The target is an HxlR family transcriptional regulator from Desulfovibrionaceae.

Target sequence: MGEPGTICGRKRCLGKEYSCSMELSLAVIGGKWKPLILWHLRETPTLRFSALRRTMPAITQKMLTQQLRELESDGLLTRTVFAEVPPRVEYALTDLGRGIIPILEALCRFGKEFEARFGVEPADAPAAAAAAER

Starting minibinder sequence: GDMTLEEFLEKYPQDNEKIAEKYYRKVRRFKRKMKRRGIDDLAVLQRFLRRLSRRMVKALNEGDESLIDGVQDDLD

Predicted structure:
Amino acid sequence: MGEPGTICGRKRCLGKEYSCSMELSLAVIGGKWKPLILWHLRETPTLRFSALRRTMPAITQKMLTQQLRELESDGLLTRTVFAEVPPRVEYALTDLGRGIIPILEALCRFGKEFEARFGVEPADAPAAAAAAER
Amino acid sequence: GDMTLEEFLEKYPQDNEKIAEKYYRKVRRFKRKMKRRGIDDLAVLQRFLRRLSRRMVKALNEGDESLIDGVQDDLD
Repeated sequence: MGEPGTICGRKRCLGKEYSCSMELSLAVIGGKWKPLILWHLRETPTLRFSALRRTMPAITQKMLTQQLRELESDGLLTRTVFAEVPPRVEYALTDLGRGIIPILEALCRFGKEFEARFGVEPADAPAAAAAAER
Repeated sequence: GDMTLEEFLEKYPQDNEKIAEKYYRKVRRFKRKMKRRGIDDLAVLQRFLRRLSRRMVKALNEGDESLIDGVQDDLD
């Protein structure tokens, strides 16, 4: 709404500063890991921290922890601690987090178009395995 | 032989390594104290582990590493 054709002032939402809503969306769910974390939670209501780590073997434990904390802080995940010996931690999408899944499905459709254009090969070749370890 | 900290974190991945390290160190210290006093009763260890785990849950929920510091052993 506002002032068409002029630069609007900076806005702030949940500690994020931005000019347009696309910028806010990228601040919330952007990057390599956050969309993948949300994608892995789409069909499984809860996952243990260890299960999330195994589905993304290239991520370090420190990076996964940081990404999960940011998603929780932004209201996209809930974190639950279960009393075991030692305790375990599980993550689940909130209603807001689940609302992102249609966007990720659209990204998946684009990925499939990209594959159709350029071709797909099985990932069991040594070069593909080495790239995945990076 | 006792598990190293690195082996412990690999077997029990945690999303708060500082709290997990405190848990590990308290368990190791308790086991050493049991050995020094000639105590090999598994039930003694299990009771300590349950108490420590309850405090770890609280520490994990509150994000307060100091909450695990106050766990006392039963050996005194």

All structures and binding changes described here came from computation, and none was observed in an experiment.

The first variant made the substitution L60D in the binder's third helix, where Leu60 rested against the target's Val81 and hydrogen-bonded through its backbone to Arg79. Predicted binding was far weaker, and the starting design remained the baseline. No reliable bound arrangement emerged, so the new contacts were unknown. A charged carboxylate was probably a poor replacement for a leucine that had covered a nonpolar valine.

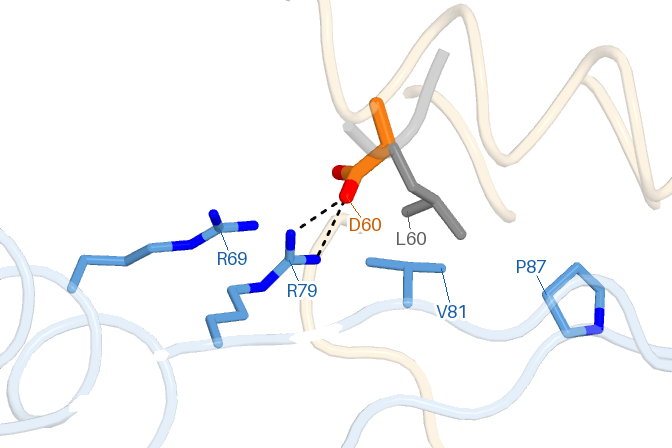
L60D near the target's Arg69, Arg79, Val81 and Pro87, with the old side chain in gray, the new one in orange and target residues in blue. Dashes in these pictures mark polar contacts in a single prediction; the text counts only contacts that most of the models share.

D15P changed the binder's second helix. Asp15 formed salt bridges with the target's Arg69 and Arg79, hydrogen-bonded to Tyr91 and, through its backbone, to Arg69, and lay against Phe49 and Val89. The variant ranked far lower and was dropped. Here too, the complex could not be modelled with confidence. Proline cannot pair with arginine as aspartate does, and its ring restricts the backbone, so lost charge, altered shape or both may have been responsible.

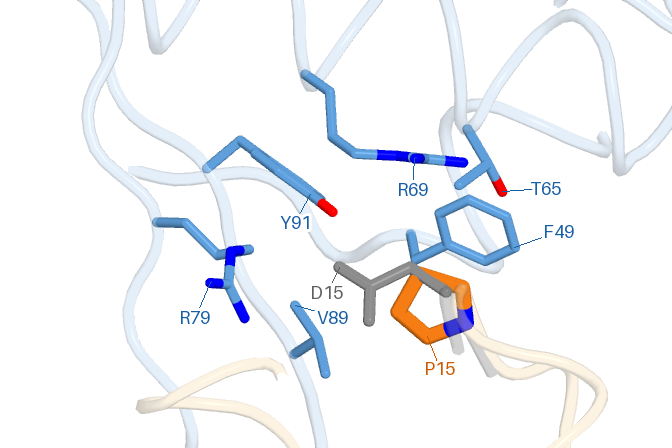
D15P with the target's Phe49, Thr65, Arg69, Arg79, Val89 and Tyr91.

In the third helix, R50I replaced a binder arginine that only grazed the target's Val85. Predicted binding was essentially unchanged, and the baseline stayed. Isoleucine made the same marginal contact, suggesting that the position lay too far out for a nonpolar side chain to bury much surface.

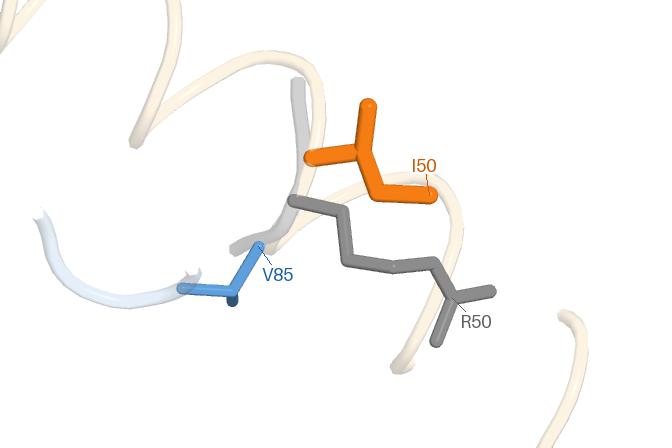
R50I beside the target's Val85.

Y12M and N61M were tried together. The binder's Tyr12, in the loop between its first two helices, sat against the target's Pro86, while Asn61 touched Val81. The pair ranked level with the baseline and was not kept. Met12 moved onto Phe49, and Met61 stayed on Val81. Nearby, the binder's Pro13 gave up Ser50 for contact with Arg88 and a backbone hydrogen bond with Val89, while Gln14 lost its bond to the target's Gln61. These gains and losses may have balanced out.

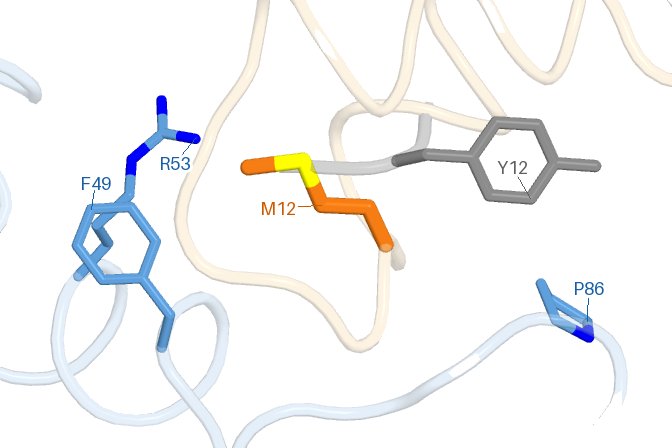
Y12M, one of the paired substitutions, with the target's Phe49, Arg53 and Pro86.

K11D reversed a charge in the binder's first helix, where Lys11 had no consistent contact with the target. The result was a large predicted gain, and this variant became the baseline. Asp11 formed a salt bridge with the target's Arg48 and a hydrogen bond with Ser50. The neighboring loop also resettled: the binder's Tyr12 left Pro86 to lie against Val89, hydrogen-bonding to the backbone of Pro87 and through its own backbone to Gln61, while Pro13 lost Ser50 and Gln14 lost its bond to Gln61. Removing a positive charge near Arg48 and adding a short hydrogen-bonding side chain plausibly helped the whole segment fit.

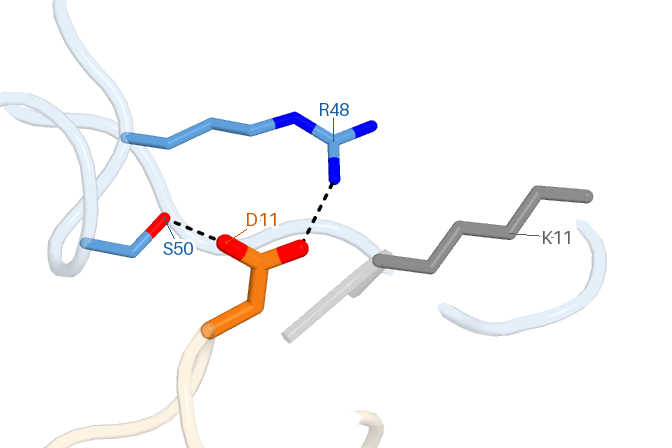
K11D with the target's Arg48 and Ser50, the old binder overlaid on the new pose.

The binder's Ser53, in the third helix, hydrogen-bonded to the backbone of the target's Glu84 and touched Pro87. The substitution S53L was computed to be unfavorable and was discarded. Leucine reached Ala83, Glu84 and Pro87, and the binder's Gln14 picked up Thr65, but the hydrogen bond to Glu84 disappeared. The extra packing apparently did not make up for losing a small hydroxyl that satisfied the backbone of this target loop.

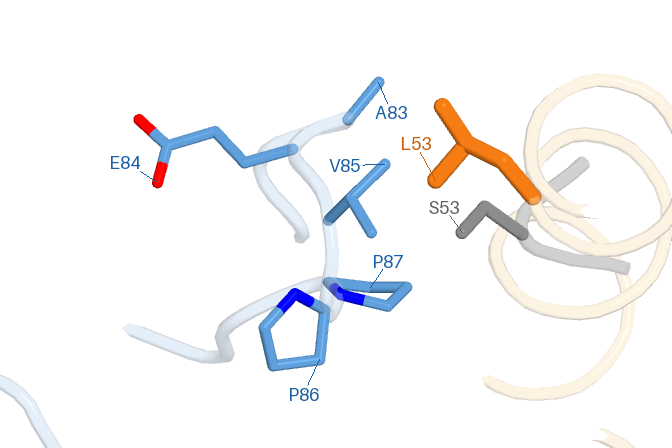
S53L against the target loop running from Ala83 to Pro87.

Another variant combined P13S and E17H. The binder's loop residue Pro13 contacted the target's Phe49, Thr65 and Val89, and Glu17, in the second helix, hydrogen-bonded to Gln61. Predicted binding was stronger, so both substitutions entered the baseline. Ser13 kept Phe49 and Thr65 but not Val89, and His17 only brushed Gln61. The binder's Asp11 now packed against Arg48 and Gln14 against Thr65, while Tyr12 and Gln14 lost contacts with Gln61. A more flexible loop may have seated better, but the contacts offered no clear explanation, and neither substitution could be credited alone.

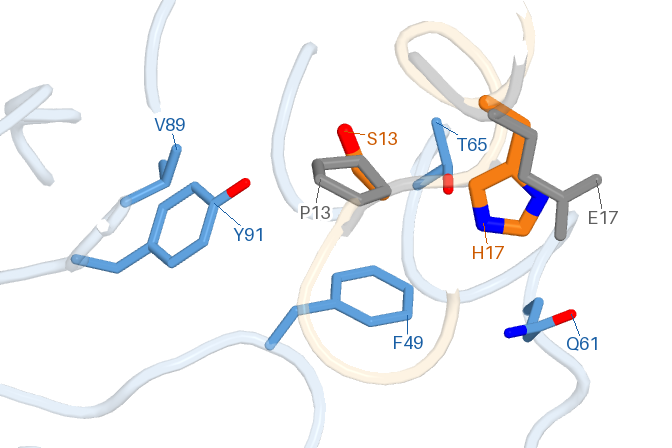
P13S and E17H with the target's Phe49, Gln61, Thr65, Val89 and Tyr91.

Q14E put a negative charge at the start of the binder's second helix, where Gln14 lay against the target's Lys62 and Thr65 and made a backbone hydrogen bond to Thr65. The ranking hardly moved, and glutamine was retained. Glu14 preserved the backbone bond and the Lys62 contact but no longer packed against Thr65. It formed no salt bridge with the lysine, which may be why the charge brought no benefit.

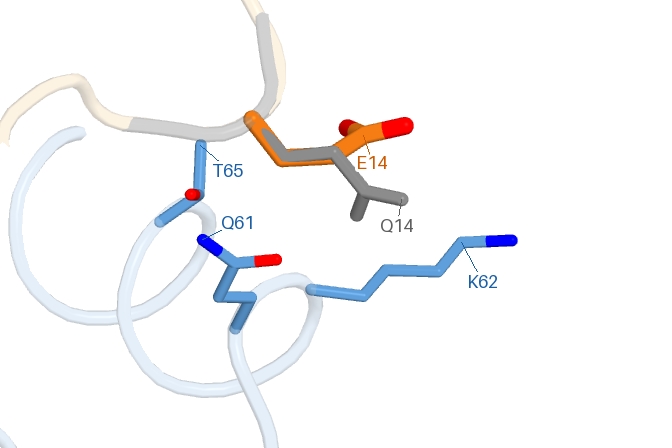
Q14E with the target's Gln61, Lys62 and Thr65.

Q14K placed the opposite charge at the same position, again replacing the glutamine that touched Lys62 and Thr65. This gave a predicted loss and was not carried forward. Lys14 kept both the packing and the backbone bond with Thr65 but lost contact with the target's Lys62. Repulsion between the two lysines was a likely cause.

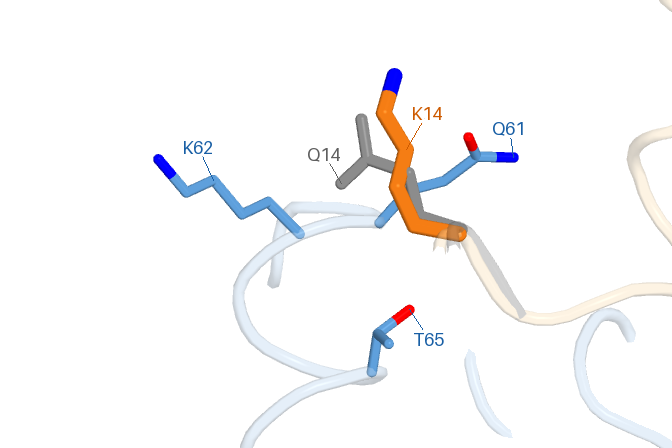
Q14K with the target's Gln61, Lys62 and Thr65.

Further along that helix, N16E replaced a binder asparagine that scarcely reached the target's Arg79. The variant ranked higher and became the baseline. Glu16 formed salt bridges with both Arg69 and Arg79, and the binder's Ser13 gained a hydrogen bond to Arg69. Glutamate is longer than asparagine and negatively charged, which probably gave it both the reach and the chemistry to engage this positive patch.

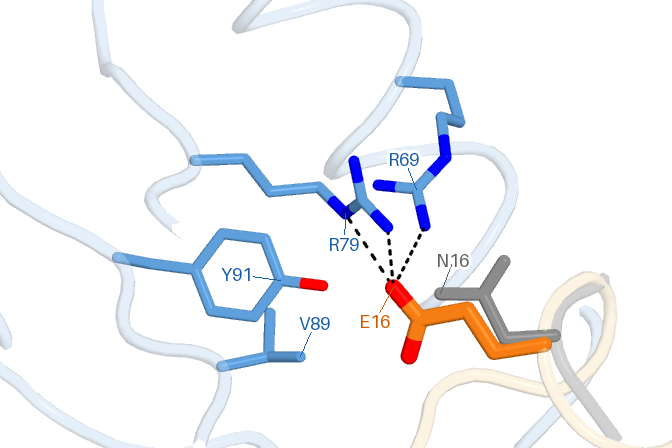
N16E with the target's Arg69, Arg79, Val89 and Tyr91.

Y23D and M56F together altered the binder residues facing two adjacent target prolines. Tyr23, in the second helix, rested on Pro86, and Met56, in the third, on Pro87. The combination was computed to be strongly unfavorable and was rejected. The binder shifted on the target, and neither new residue held a stable contact. Aspartate lacks the broad ring that suits proline packing, and a rigid phenylalanine may not have fitted where methionine did, but their separate effects could not be told apart.

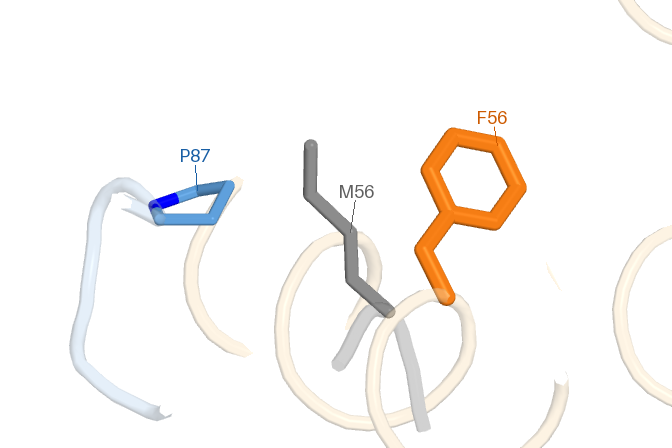
M56F, one of the paired substitutions, beside the target's Pro87.

Q14H returned to the binder glutamine that lay against the target's Lys62 and Thr65. Predicted binding stayed about the same, leaving the baseline in place. His14 kept those contacts and the backbone bond to Thr65, and also touched Gln61. Together with the glutamate and lysine results, this suggested that the position accepted varied polar side chains, provided they did not bring a full positive charge near Lys62.

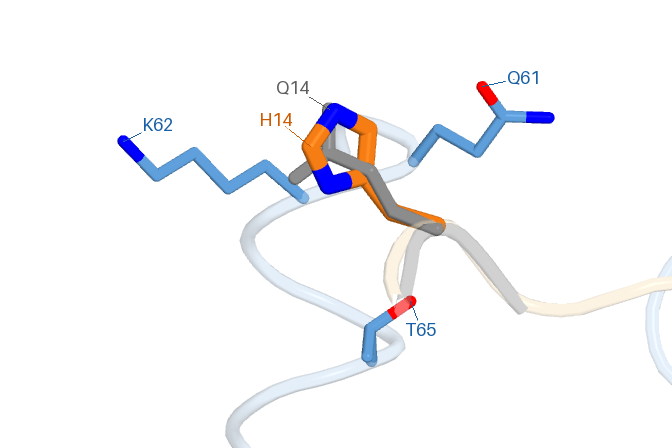
Q14H with the target's Gln61, Lys62 and Thr65.

Y12W and D15Y were introduced as a pair. The binder's Tyr12 hydrogen-bonded to the backbone of the target's Pro87 and lay against Val89, while Asp15 by now touched Thr65 and formed a salt bridge with Arg69. Predicted binding was much weaker, and both were discarded. Trp12 contacted Pro87 and Val89 and made a backbone bond to Gln61, but lost the bond to Pro87. Tyr15 merely packed against Thr65 and Arg69. The binder's Ser13 and Glu16 also lost their polar links to Arg69, and Leu60 its bond to Arg79. New hydrogen bonds from Asp11 to the Ser50 backbone and from His17 to Gln61 evidently did not compensate. Disruption of the network around the arginines was a likely cause, though neither substitution was tested alone.

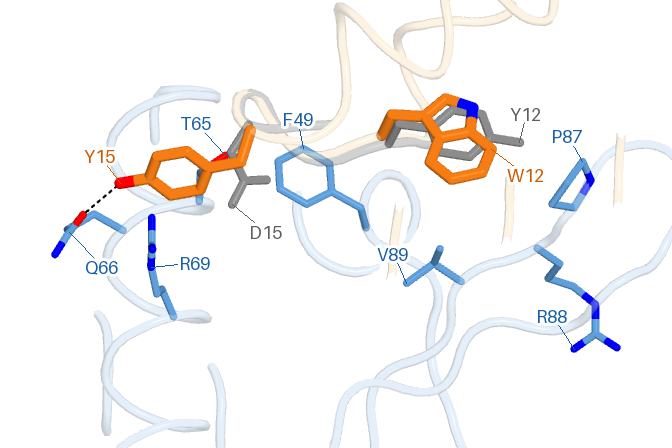
Y12W and D15Y among the target's Phe49, Thr65, Arg69, Pro87 and Val89.

D11N removed the charge from the binder's Asp11, which packed against the target's Arg48, formed a salt bridge with it and hydrogen-bonded to Ser50. There was no appreciable predicted gain or loss, so aspartate stayed. Asn11 lacked the salt bridge but kept the packing and the hydrogen bond. The earlier gain from K11D therefore probably owed more to removing lysine and fitting a short polar group beside Ser50 than to the salt bridge itself.

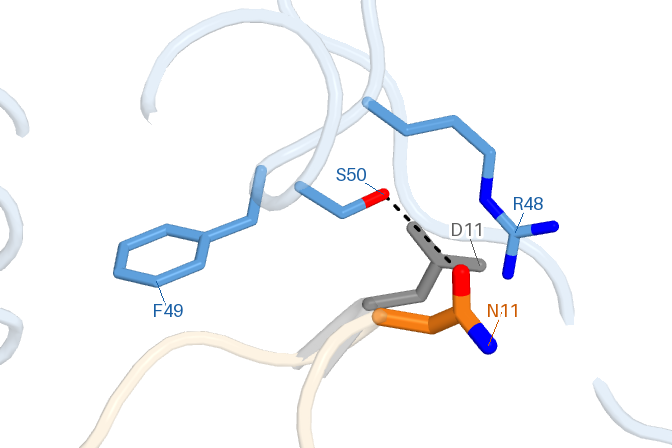
D11N with the target's Arg48, Phe49 and Ser50.

N61L changed the binder's Asn61, which touched the target's Val81 from the third helix. It ranked alongside the baseline and was not adopted. Leucine contacted the same valine, as methionine had in the earlier pair, suggesting that this position gained little from being more hydrophobic.

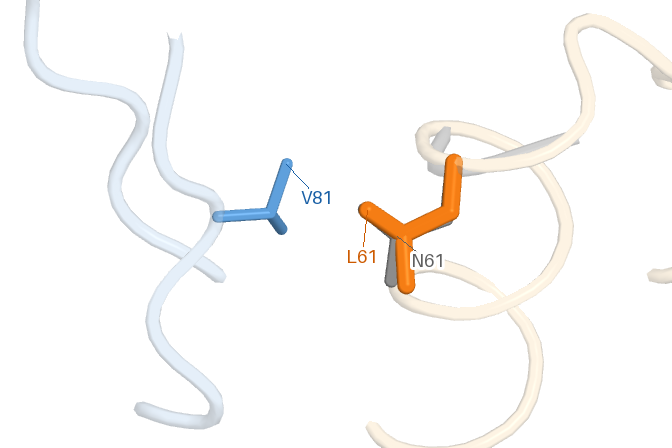
N61L beside the target's Val81.

R50M revisited the binder's Arg50 and its glancing contact with the target's Val85. The substitution was computed to be neutral, and arginine was retained. Methionine, like isoleucine before it, only skimmed the valine, consistent with a position at the rim of the interface.

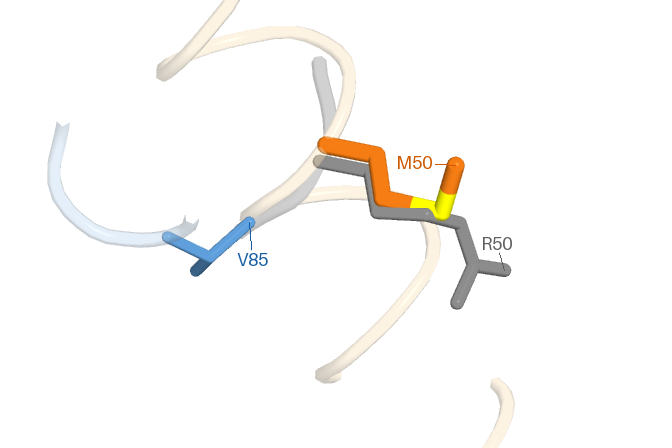
R50M beside the target's Val85.

The best design overall carried K11D, P13S, N16E and E17H. It ranked far higher than the starting design, and its interface was predicted with confidence.

Final sequence: GDMTLEEFLEDYSQDEHKIAEKYYRKVRRFKRKMKRRGIDDLAVLQRFLRRLSRRMVKALNEGDESLIDGVQDDLD

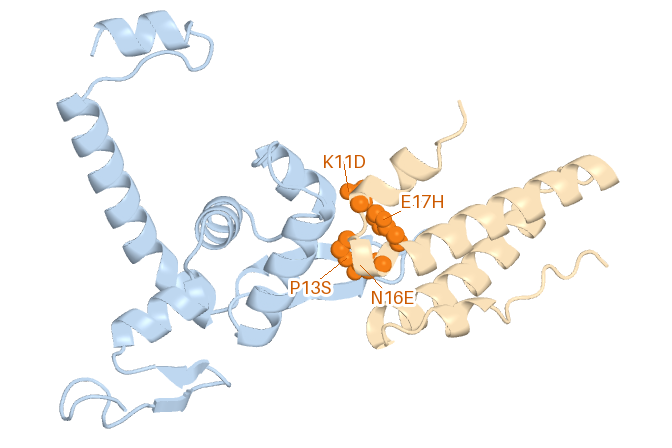
The final complex, with the target in pale blue, the binder in pale orange and the side chains that differ from the start as orange spheres.

For this target, the predictions favor a binder that engages two kinds of surface. One is polar and positively charged. It calls for a short hydrogen-bonding residue, aspartate or asparagine, at binder position 11 beside the target's Arg48 and Ser50, and for acidic residues at positions 15 and 16 facing Arg69 and Arg79. In the best design, the binder's Ser13 also bonded to Arg69, and Tyr12 to the backbone of Pro87.

The other surface is the largely nonpolar stretch from the target's Val81 to Pro87. The modelled binder covered Val81 with Val57 and Leu60, Val85 with Leu49, Pro86 with Phe8 and Tyr23, and Pro87 with Met56 and Val57, while the small hydroxyl of Ser53 bonded to the Glu84 backbone. Of these, Phe8, Leu49 and Val57 were never varied.

The predictions argue against lysine at binder positions 11 and 14, proline at 15, leucine at 53 and aspartate at 60, and against the combinations Y23D with M56F and Y12W with D15Y. Positions 50 and 61 tolerated the hydrophobic side chains tried but showed no predicted benefit from them.